# Substitutions in a minibinder against Aspergillus methylisocitrate lyase

Target, methylisocitrate lyase from Aspergillus (possibly a single domain): MTTAARLDRADLAFAALSDFASNAQMIANLDTRILLIADADVGFGGPPNIARMVTTYHSCGVAGFHIEDQVANKRCGHLRGKEVVDVETWKLRICACVIGRDSMHGGCDIVIIARTDALAVEEYEAALERLVAARECGADMGFFEAIETEEQIKNAVQLLAPMPLRSLLSPGKRVS

Starting minibinder: RKYTIKLSIIWFPTDNGKPYIEIIQDVYDEDGNPVSSEVIYRGDDDDFDFEVVYDDDGNPVVVIYN

Co-folded model of the target and the binder:
Amino acid sequence: MTTAARLDRADLAFAALSDFASNAQMIANLDTRILLIADADVGFGGPPNIARMVTTYHSCGVAGFHIEDQVANKRCGHLRGKEVVDVETWKLRICACVIGRDSMHGGCDIVIIARTDALAVEEYEAALERLVAARECGADMGFFEAIETEEQIKNAVQLLAPMPLRSLLSPGKRVS
Amino acid sequence: RKYTIKLSIIWFPTDNGKPYIEIIQDVYDEDGNPVSSEVIYRGDDDDFDFEVVYDDDGNPVVVIYN
């Protein structure tokens, strides 16, 4: 059932910069290995469940995951558009990820990718603050859903430094 | 048989203010299982200019302008 896919995950190396060259060399030598980035949705519950999720993903060989700031119960009869939790709840999700990672003896290098969906419902600066907060809580990479303009991208990259920024590319996008 | 291709970009900040960029191509099968993930472009933000368009089969591709 599991389909093996080769993953050249340069984004994994940026989160643990000292491991970037080592990971690339190991992947080149073991082409059948897969460095999986898992979807953690909203974390599958409150902070204790989020911390447990991180240790579980680590034990399963997951290399990283992305967790997002949307509300957990959007499917319980809601027909509205996107909603995000308040910033305090968002910070608790990221802090729980870090607690889970740091709780493991000998350390864990799982990559924590903080995804914000807030641009759909808030102004750009409010959405950016969520990624800044995630960096301050210990996230390794930001994922800015729906970021559109070159001005916003340049601003976000500068303000989130040294944390890298990821976004999906869609047709019609021009990046310079 | 039809695969889904998703493209993403990562901006890595640098000391000189010009981000280093990687473009990632992820391929999924019809059931949504990952098939491959590759870095298809690496470079400085200011060195290349690119656009995402659809090819004749409807797949997203990156066009690089020099």

All structures and binding outcomes here were predicted by computation, and none was measured.

## Round 1: p.Leu7Met/p.Ile10Leu/p.Pro34Phe/p.Val52Asn

This combination was disfavored by the calculation relative to the starting design, which remained the reference. In the binder's first strand, Met7 and Leu10 kept their predecessors' contacts, while loop position 34 had no steady partner either way. Val52, in the fourth strand, had rested against target Leu169, Ser170 and Pro171 and made backbone hydrogen bonds to Gly172 and Lys173. Asn52 kept none of this in the shifted pose, suggesting that a polar amide suited the largely nonpolar site poorly.

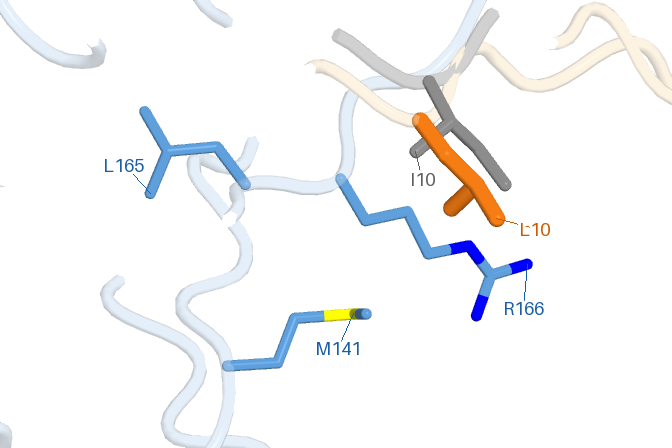
The p.Ile10Leu site is overlaid near target Met141, Leu165 and Arg166, with the old side chain gray, the new one orange and target residues blue. The close-ups each come from a single predicted structure, whose polar contacts are dashed; a bond that most other predictions lack is treated as absent in the text.

## Round 2: p.Leu7Ile/p.Asp26Gln

The predicted effect was negative, and the pair was dropped. Binder Ile7 preserved the backbone hydrogen bond and side-chain contact with target Leu169. On the binder's second strand, neutral Gln26 only grazed target Arg166, where Asp26 had formed a salt bridge. That loss may have contributed, but the pose also shifted, costing the first strand contacts with target Ser167 and Leu168.

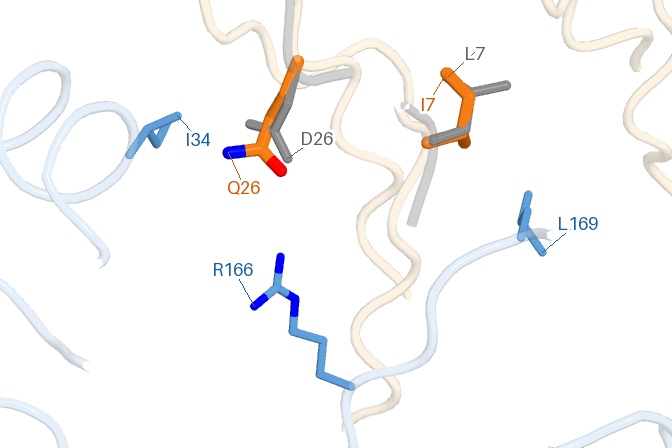
An overlay shows p.Leu7Ile/p.Asp26Gln with target Ile34, Arg166 and Leu169.

## Round 3: p.Trp11Met/p.Phe12Tyr/p.Asp45Phe/p.Tyr54Glu

This variant was superior by the score and became the reference. Binder Asp45, in a loop, had scarcely reached the target, whereas Phe45 lay against target Glu150, Ile153, Lys154 and Val175. The ring plausibly covered both hydrophobic residues and the aliphatic stems of the charged ones. As the pose adjusted, binder Asp46 gained a salt bridge to target Lys154.

Binder Met11 retained the tryptophan's contacts except target Ser167, and binder Tyr12 and Glu54 still met target Pro164 and Pro171, respectively. No single substitution could be credited.

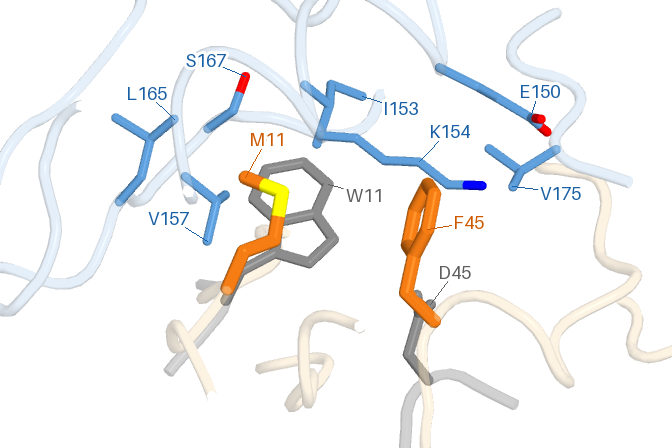
The p.Trp11Met/p.Asp45Phe sites appear with target Glu150, Ile153, Lys154, Val157, Leu165, Ser167 and Val175.

## Round 4: p.Leu7Thr/p.Pro13Phe

The calculation strongly disfavored this pair, and the reference stood. No reliable complex emerged, so only the old contacts offered clues. Binder Leu7 had covered target Leu169, and Pro13, in the loop after the first strand, had nestled against target Val157, Ala161 and Pro162. Threonine offered less hydrophobic surface, while phenylalanine added bulk and removed proline's backbone restraint. Either could have been responsible.

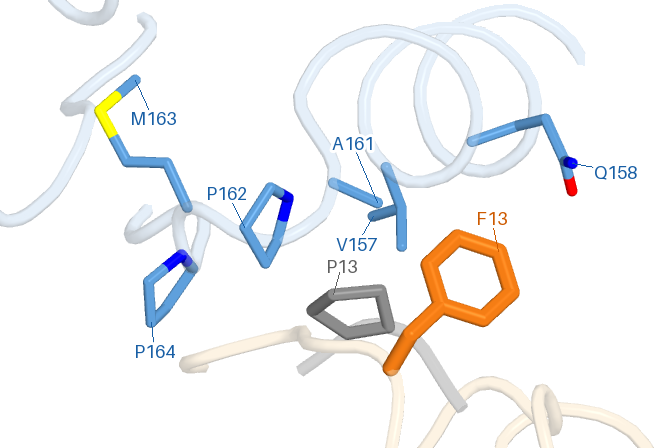
The p.Pro13Phe site is shown with target Val157, Gln158 and Ala161 through Pro164.

## Round 5: p.Asp49Trp/p.Glu51Phe

A large negative effect was predicted, so neither substitution was kept. Binder Asp49 had formed a salt bridge with target Arg174, and Glu51 had lain against the same arginine. Trp49 still touched it but could not pair with its charge, and Phe51 had no steady partner. Binder Phe50 and Tyr65 lost their Arg174 contacts too. The arginine appeared to prefer acidic neighbors to aromatic replacements.

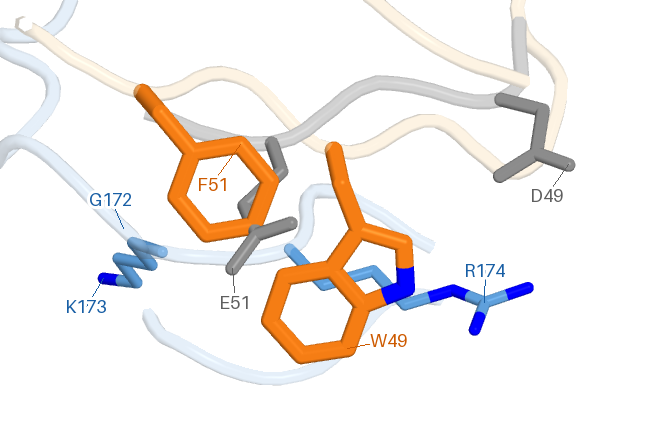
An overlay places p.Asp49Trp/p.Glu51Phe beside target Gly172, Lys173 and Arg174.

## Round 6: p.Ile9Glu/p.Phe48Tyr/p.Phe50Leu

This set was far inferior by the score and was discarded, with no dependable pose to inspect. Binder Ile9 had contacted target Ile147, Ser167 and Leu169, so glutamate probably put a charge in mostly hydrophobic surroundings. Binder Phe50 had covered target Leu169 and Val175, which a smaller leucine might do less well. Binder Phe48 had been peripheral.

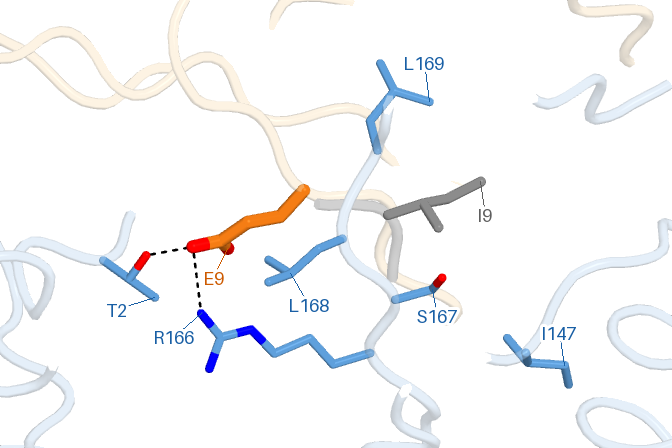
The p.Ile9Glu site is drawn with target Thr2, Ile147 and Arg166 through Leu169.

## Round 7: p.Leu7Ile/p.Phe45Leu/p.Val52Gln

These substitutions were heavily disfavored, leaving the reference unchanged. Binder Ile7 again kept its contacts, but Leu45 reached only target Lys154 out of the patch the phenylalanine had covered. Binder Gln52 merely brushed the target's Leu169–Gly172 loop and lacked valine's backbone hydrogen bonds. As in round 1, an amide at position 52 coincided with the loss of that pairing, though here two sites had weakened together.

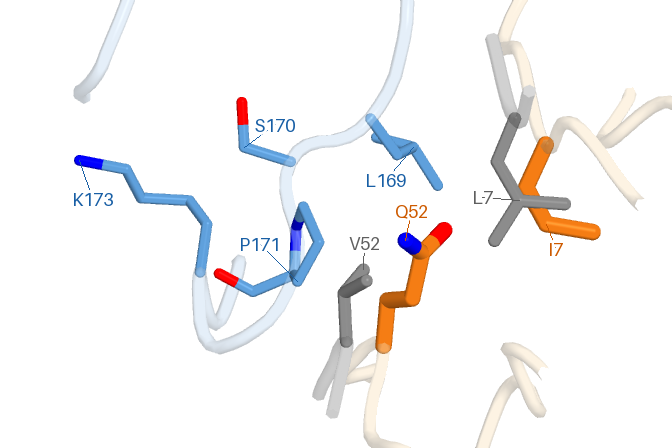
The p.Leu7Ile/p.Val52Gln sites are shown with target Leu169, Ser170, Pro171 and Lys173.

## Round 8: p.Leu7Phe/p.Pro34Gly/p.Phe50Leu/p.Glu51Val

The predicted effect was strongly negative, and the set was not carried forward. Binder Leu50 held on to target Val175 but lost the contact with Leu169 and the backbone hydrogen bond to Arg174. Binder Gly34 gave up proline's contact with target Ile27. Binder Phe7 and Val51 kept their partners, although valine brought no negative charge to target Arg174. The first strand also shed contacts, so several small losses may have added up.

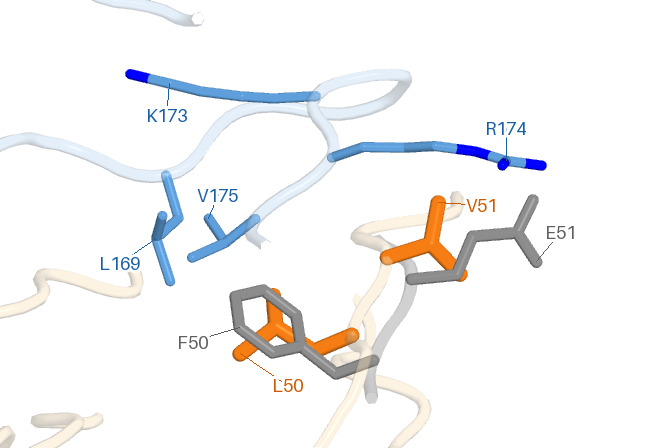
The p.Phe50Leu/p.Glu51Val sites appear with target Leu169, Lys173, Arg174 and Val175.

## Round 9: p.Pro13Phe/p.Ile24Met/p.Glu51Asn

By the score this variant was far inferior, and it was set aside. Its placement on the target was too uncertain to interpret. Binder Ile24, in the second strand, had made no steady contact, while Asn51 removed an acid beside target Arg174. Both variants carrying binder Phe13 had now lacked a credible pose, hinting that the surface around target Ala161 and Pro162 suited compact proline better.

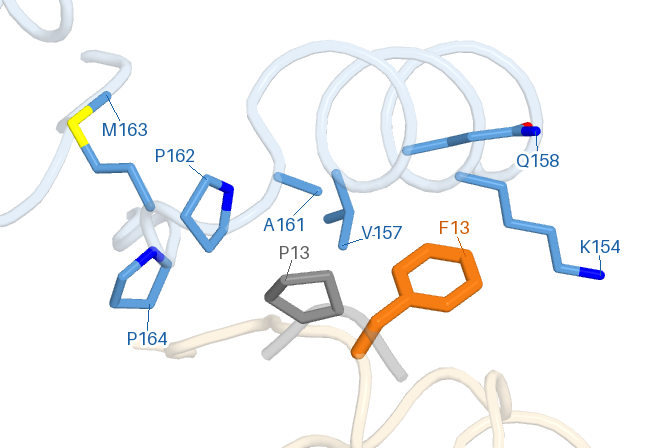
The p.Pro13Phe variant is laid onto the reference pose near target Lys154, Val157, Gln158 and Ala161 through Pro164.

## Round 10: p.Ser8Thr/p.Phe48Ala

The calculation favored this pair, making it the new reference. Binder Thr8 still leaned on target Arg166 but lost serine's hydrogen bond to it and the contact with Leu168. Position 48 remained marginal. In the shifted pose, binder Asp26 lost its salt bridge to target Arg166, and binder Lys6 came close to that like charge.

The contacts did not explain the gain. Threonine's preference for β-strands or the removal of a little-used aromatic ring might have helped. Evidently the salt bridge lost in round 2 was not essential.

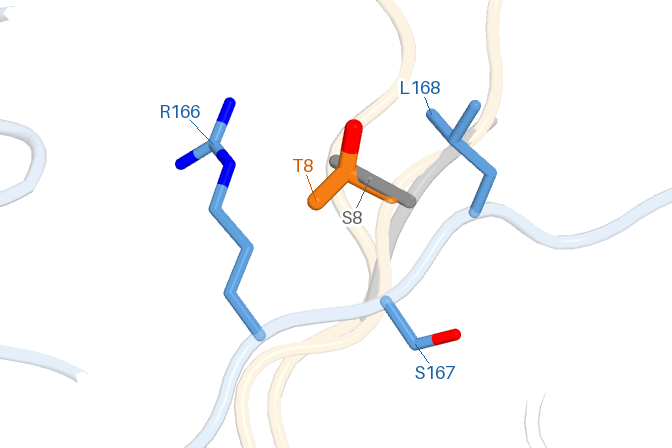
An overlay shows p.Ser8Thr with target Arg166, Ser167 and Leu168.

## Round 11: p.Leu7Glu/p.Met11Val/p.Tyr12Arg/p.Phe50Tyr

This combination was strongly disfavored and was dropped without yielding a trustworthy pose. It put charges where binder Leu7 and Tyr12 had met the target's nonpolar Leu169 and Pro164. It also shortened binder residue 11, which had reached target Ile153, and added a hydroxyl to the ring beside target Leu169 and Val175. A poorer hydrophobic match was plausible, but the individual effects could not be separated.

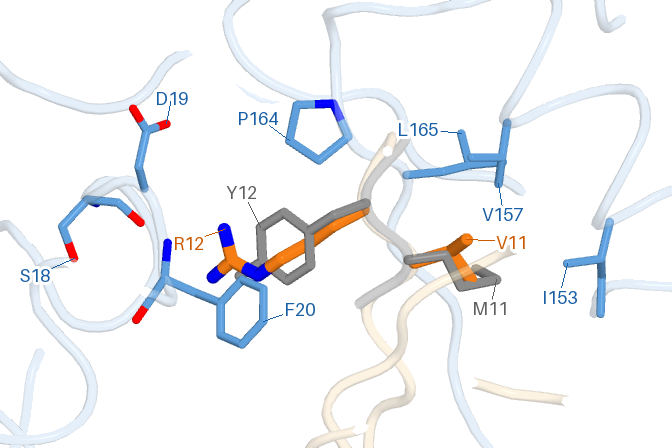
The p.Met11Val/p.Tyr12Arg sites are laid onto the reference pose with target Ser18, Asp19, Phe20, Ile153, Val157, Pro164 and Leu165.

## Round 12: p.Met11Trp/p.Asp44Tyr/p.Phe45Asp

The predicted effect was roughly neutral, so the reference was retained. Binder Asp45 gave up the phenylalanine's patch and sat near the like charge of target Glu150. Binder Trp11, however, regained target Val157 and Ser167 while keeping Ile153 and Leu165. Position 44 had no steady contact before or after. The larger side chain at 11 may have offset the loss at 45, and Phe45 was not indispensable in this setting.

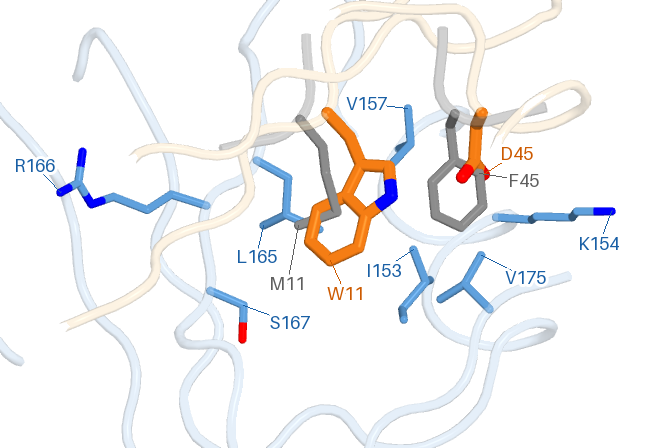
The p.Met11Trp/p.Phe45Asp sites are drawn with target Ile153, Lys154, Val157, Leu165 through Ser167 and Val175.

## Round 13: p.Tyr12Phe/p.Phe45Pro/p.Asp46Ser

Far inferior by the score, this variant was not kept. No convincing complex was predicted. Phenylalanine at binder position 12 had contacted target Pro164 in the starting design, which made the loop substitutions likelier causes. Binder Pro45 removed the ring and constrained the backbone, while Ser46 removed the charge that had paired with target Lys154.

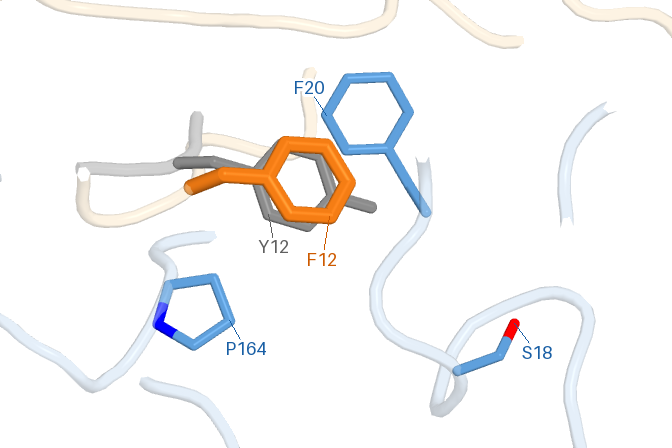
The p.Tyr12Phe site is laid onto the reference pose beside target Ser18, Phe20 and Pro164.

## Round 14: p.Ile9Trp/p.Pro13Thr/p.Phe45Asn/p.Asp49Gln

The calculation weighed heavily against this set, and the reference stayed. The binder was modeled in a different pose altogether. Its Trp9 left target Ser167 and Leu169 for a site including Phe20, Asn23 and Ala24, with backbone bonds to Ile37 and Asp39. Binder Thr13 and Asn45 had no steady partners, and Gln49 lost the salt bridge to target Arg174. The new contacts apparently did not make up for abandoning the original site.

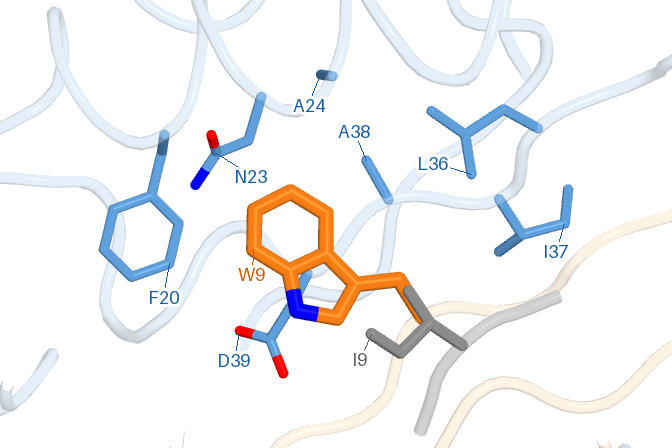
An overlay shows p.Ile9Trp with target Phe20, Asn23, Ala24 and Leu36 through Asp39.

## Round 15: p.Val35Ala/p.Asp49Arg/p.Val52Ala

Here the predicted effect was negative, and the substitutions were dropped. Binder Ala52 kept the backbone bonds to target Gly172 and Lys173 but lost valine's side-chain contacts, suggesting that a methyl group was too small to fill the site. Binder Arg49 reversed the charge that had paired with target Arg174, and that salt bridge disappeared. Ala35, in the binder's third strand, only skimmed target Ile34.

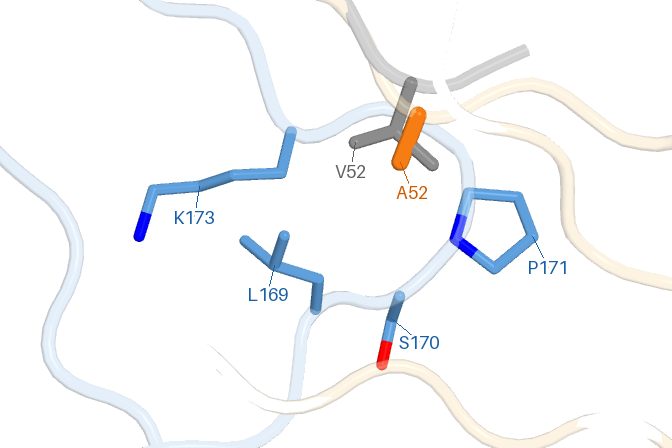
The p.Val52Ala site appears with target Leu169, Ser170, Pro171 and Lys173.

## Round 16: p.Asn16Ser/p.Val62Leu

This pair was strongly disfavored and went no further. Binder loop position 16 had no steady contact in either form. In the fifth strand, Leu62 gained what Val62 had lacked: contact with target Leu169 and backbone bonds to Ser170 and Gly172. Yet the pose shifted, and binder Leu7 and Ile9 lost side-chain contacts with target Leu169 and Ser167, respectively. The new interactions seemed to come at the first strand's expense.

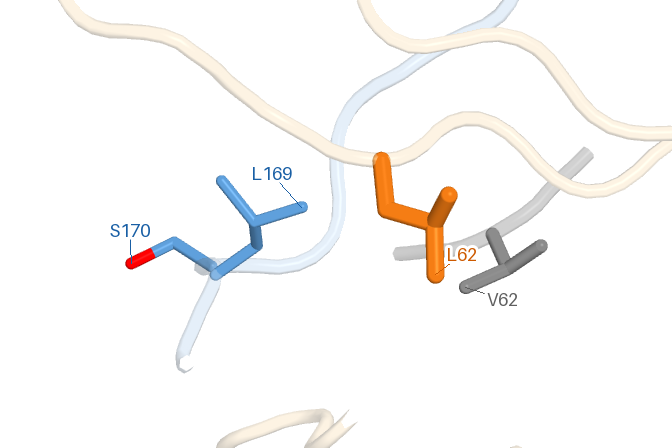
An overlay places p.Val62Leu beside target Leu169 and Ser170.

## Round 17: p.Phe45Val/p.Ala48Leu/p.Val52Ser

A large negative effect was predicted, and the reference held. With no pose to rely on, the cause remained uncertain. Binder Val45 offered less surface to the patch around target Ile153, and Ser52 put a small polar group where valine had met target Leu169 and Pro171. Position 48 had contributed little contact. Weakening two hydrophobic sites at once was a plausible explanation.

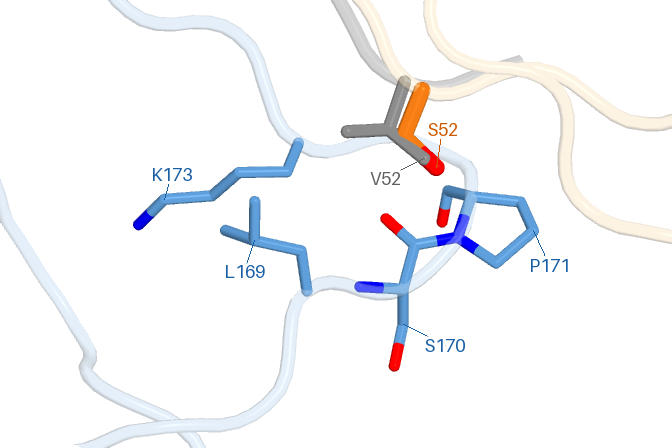
The p.Val52Ser variant is laid onto the reference pose with target Leu169, Ser170, Pro171 and Lys173.

## Round 18: p.Lys6Glu/p.Lys18Asp/p.Ile64Asp

The calculation favored these substitutions, and they were adopted. Binder Glu6 kept the contact with target Leu168 and removed the like-charge pairing of Lys6 with target Arg166, though it formed no salt bridge. Binder Asp18 and Asp64, like their predecessors, had no steady target contacts. Relief of repulsion was a reasonable inference, but the pose also shifted and all three substitutions made the binder more negative, so Glu6 could not take sole credit.

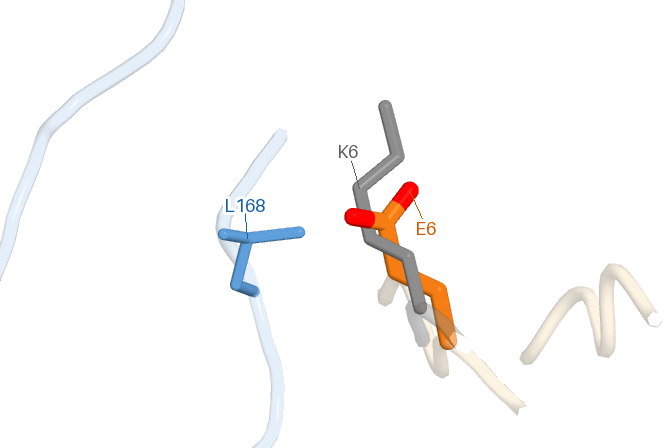
The p.Lys6Glu site is shown beside target Leu168.

## The final design

The best design combined the substitutions from rounds 3, 10 and 18. It was far superior to the starting design by the score, and its interface was predicted with confidence.

Final minibinder: RKYTIELTIIMYPTDNGDPYIEIIQDVYDEDGNPVSSEVIYRGDFDDADFEVVEDDDGNPVVVDYN

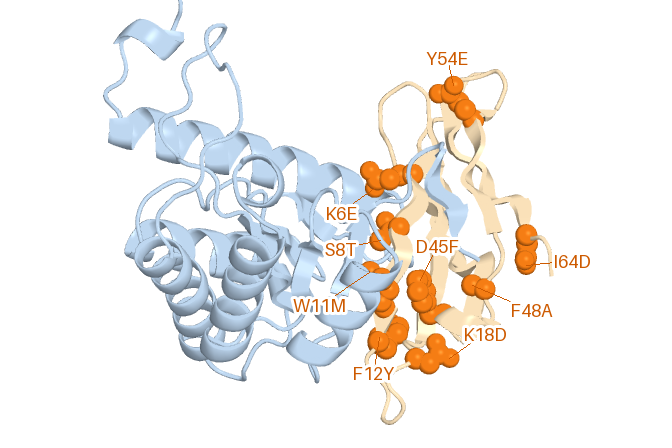
The final complex shows the target in pale blue and the binder in pale orange, with side chains that differ from the start as orange spheres.

## What the predictions favored for this target

The predictions favored a binder that paired backbone to backbone with two stretches of the target. Binder residues 7, 9 and 11 bonded to target Leu169, Ser167 and Leu165, while residues 50 and 52 engaged Gly172 through Val175.

The preferred binder side chains there were hydrophobic: Leu7 and Ile9 against target Leu169, methionine or tryptophan at 11, Phe50 over target Val175, and Val52 in the loop around target Pro171. An aromatic residue at 12 and proline at 13 covered the target's Ala161–Pro164 loop. Phe45 added contact around target Ile153, although a variant without it that carried Trp11 did about as well.

Around this core, the calculation favored acidic binder residues: Asp46 near target Lys154, Asp49 and Glu51 near target Arg174, and glutamate over lysine at position 6 near target Arg166.

The predictions argued against charges at binder positions 7 and 9, a bulky ring at 13, polar or undersized residues at 52, loss of the acids beside target Arg174, and new contacts that displaced the first strand. Every round changed several residues, so these preferences remained inferences from combinations.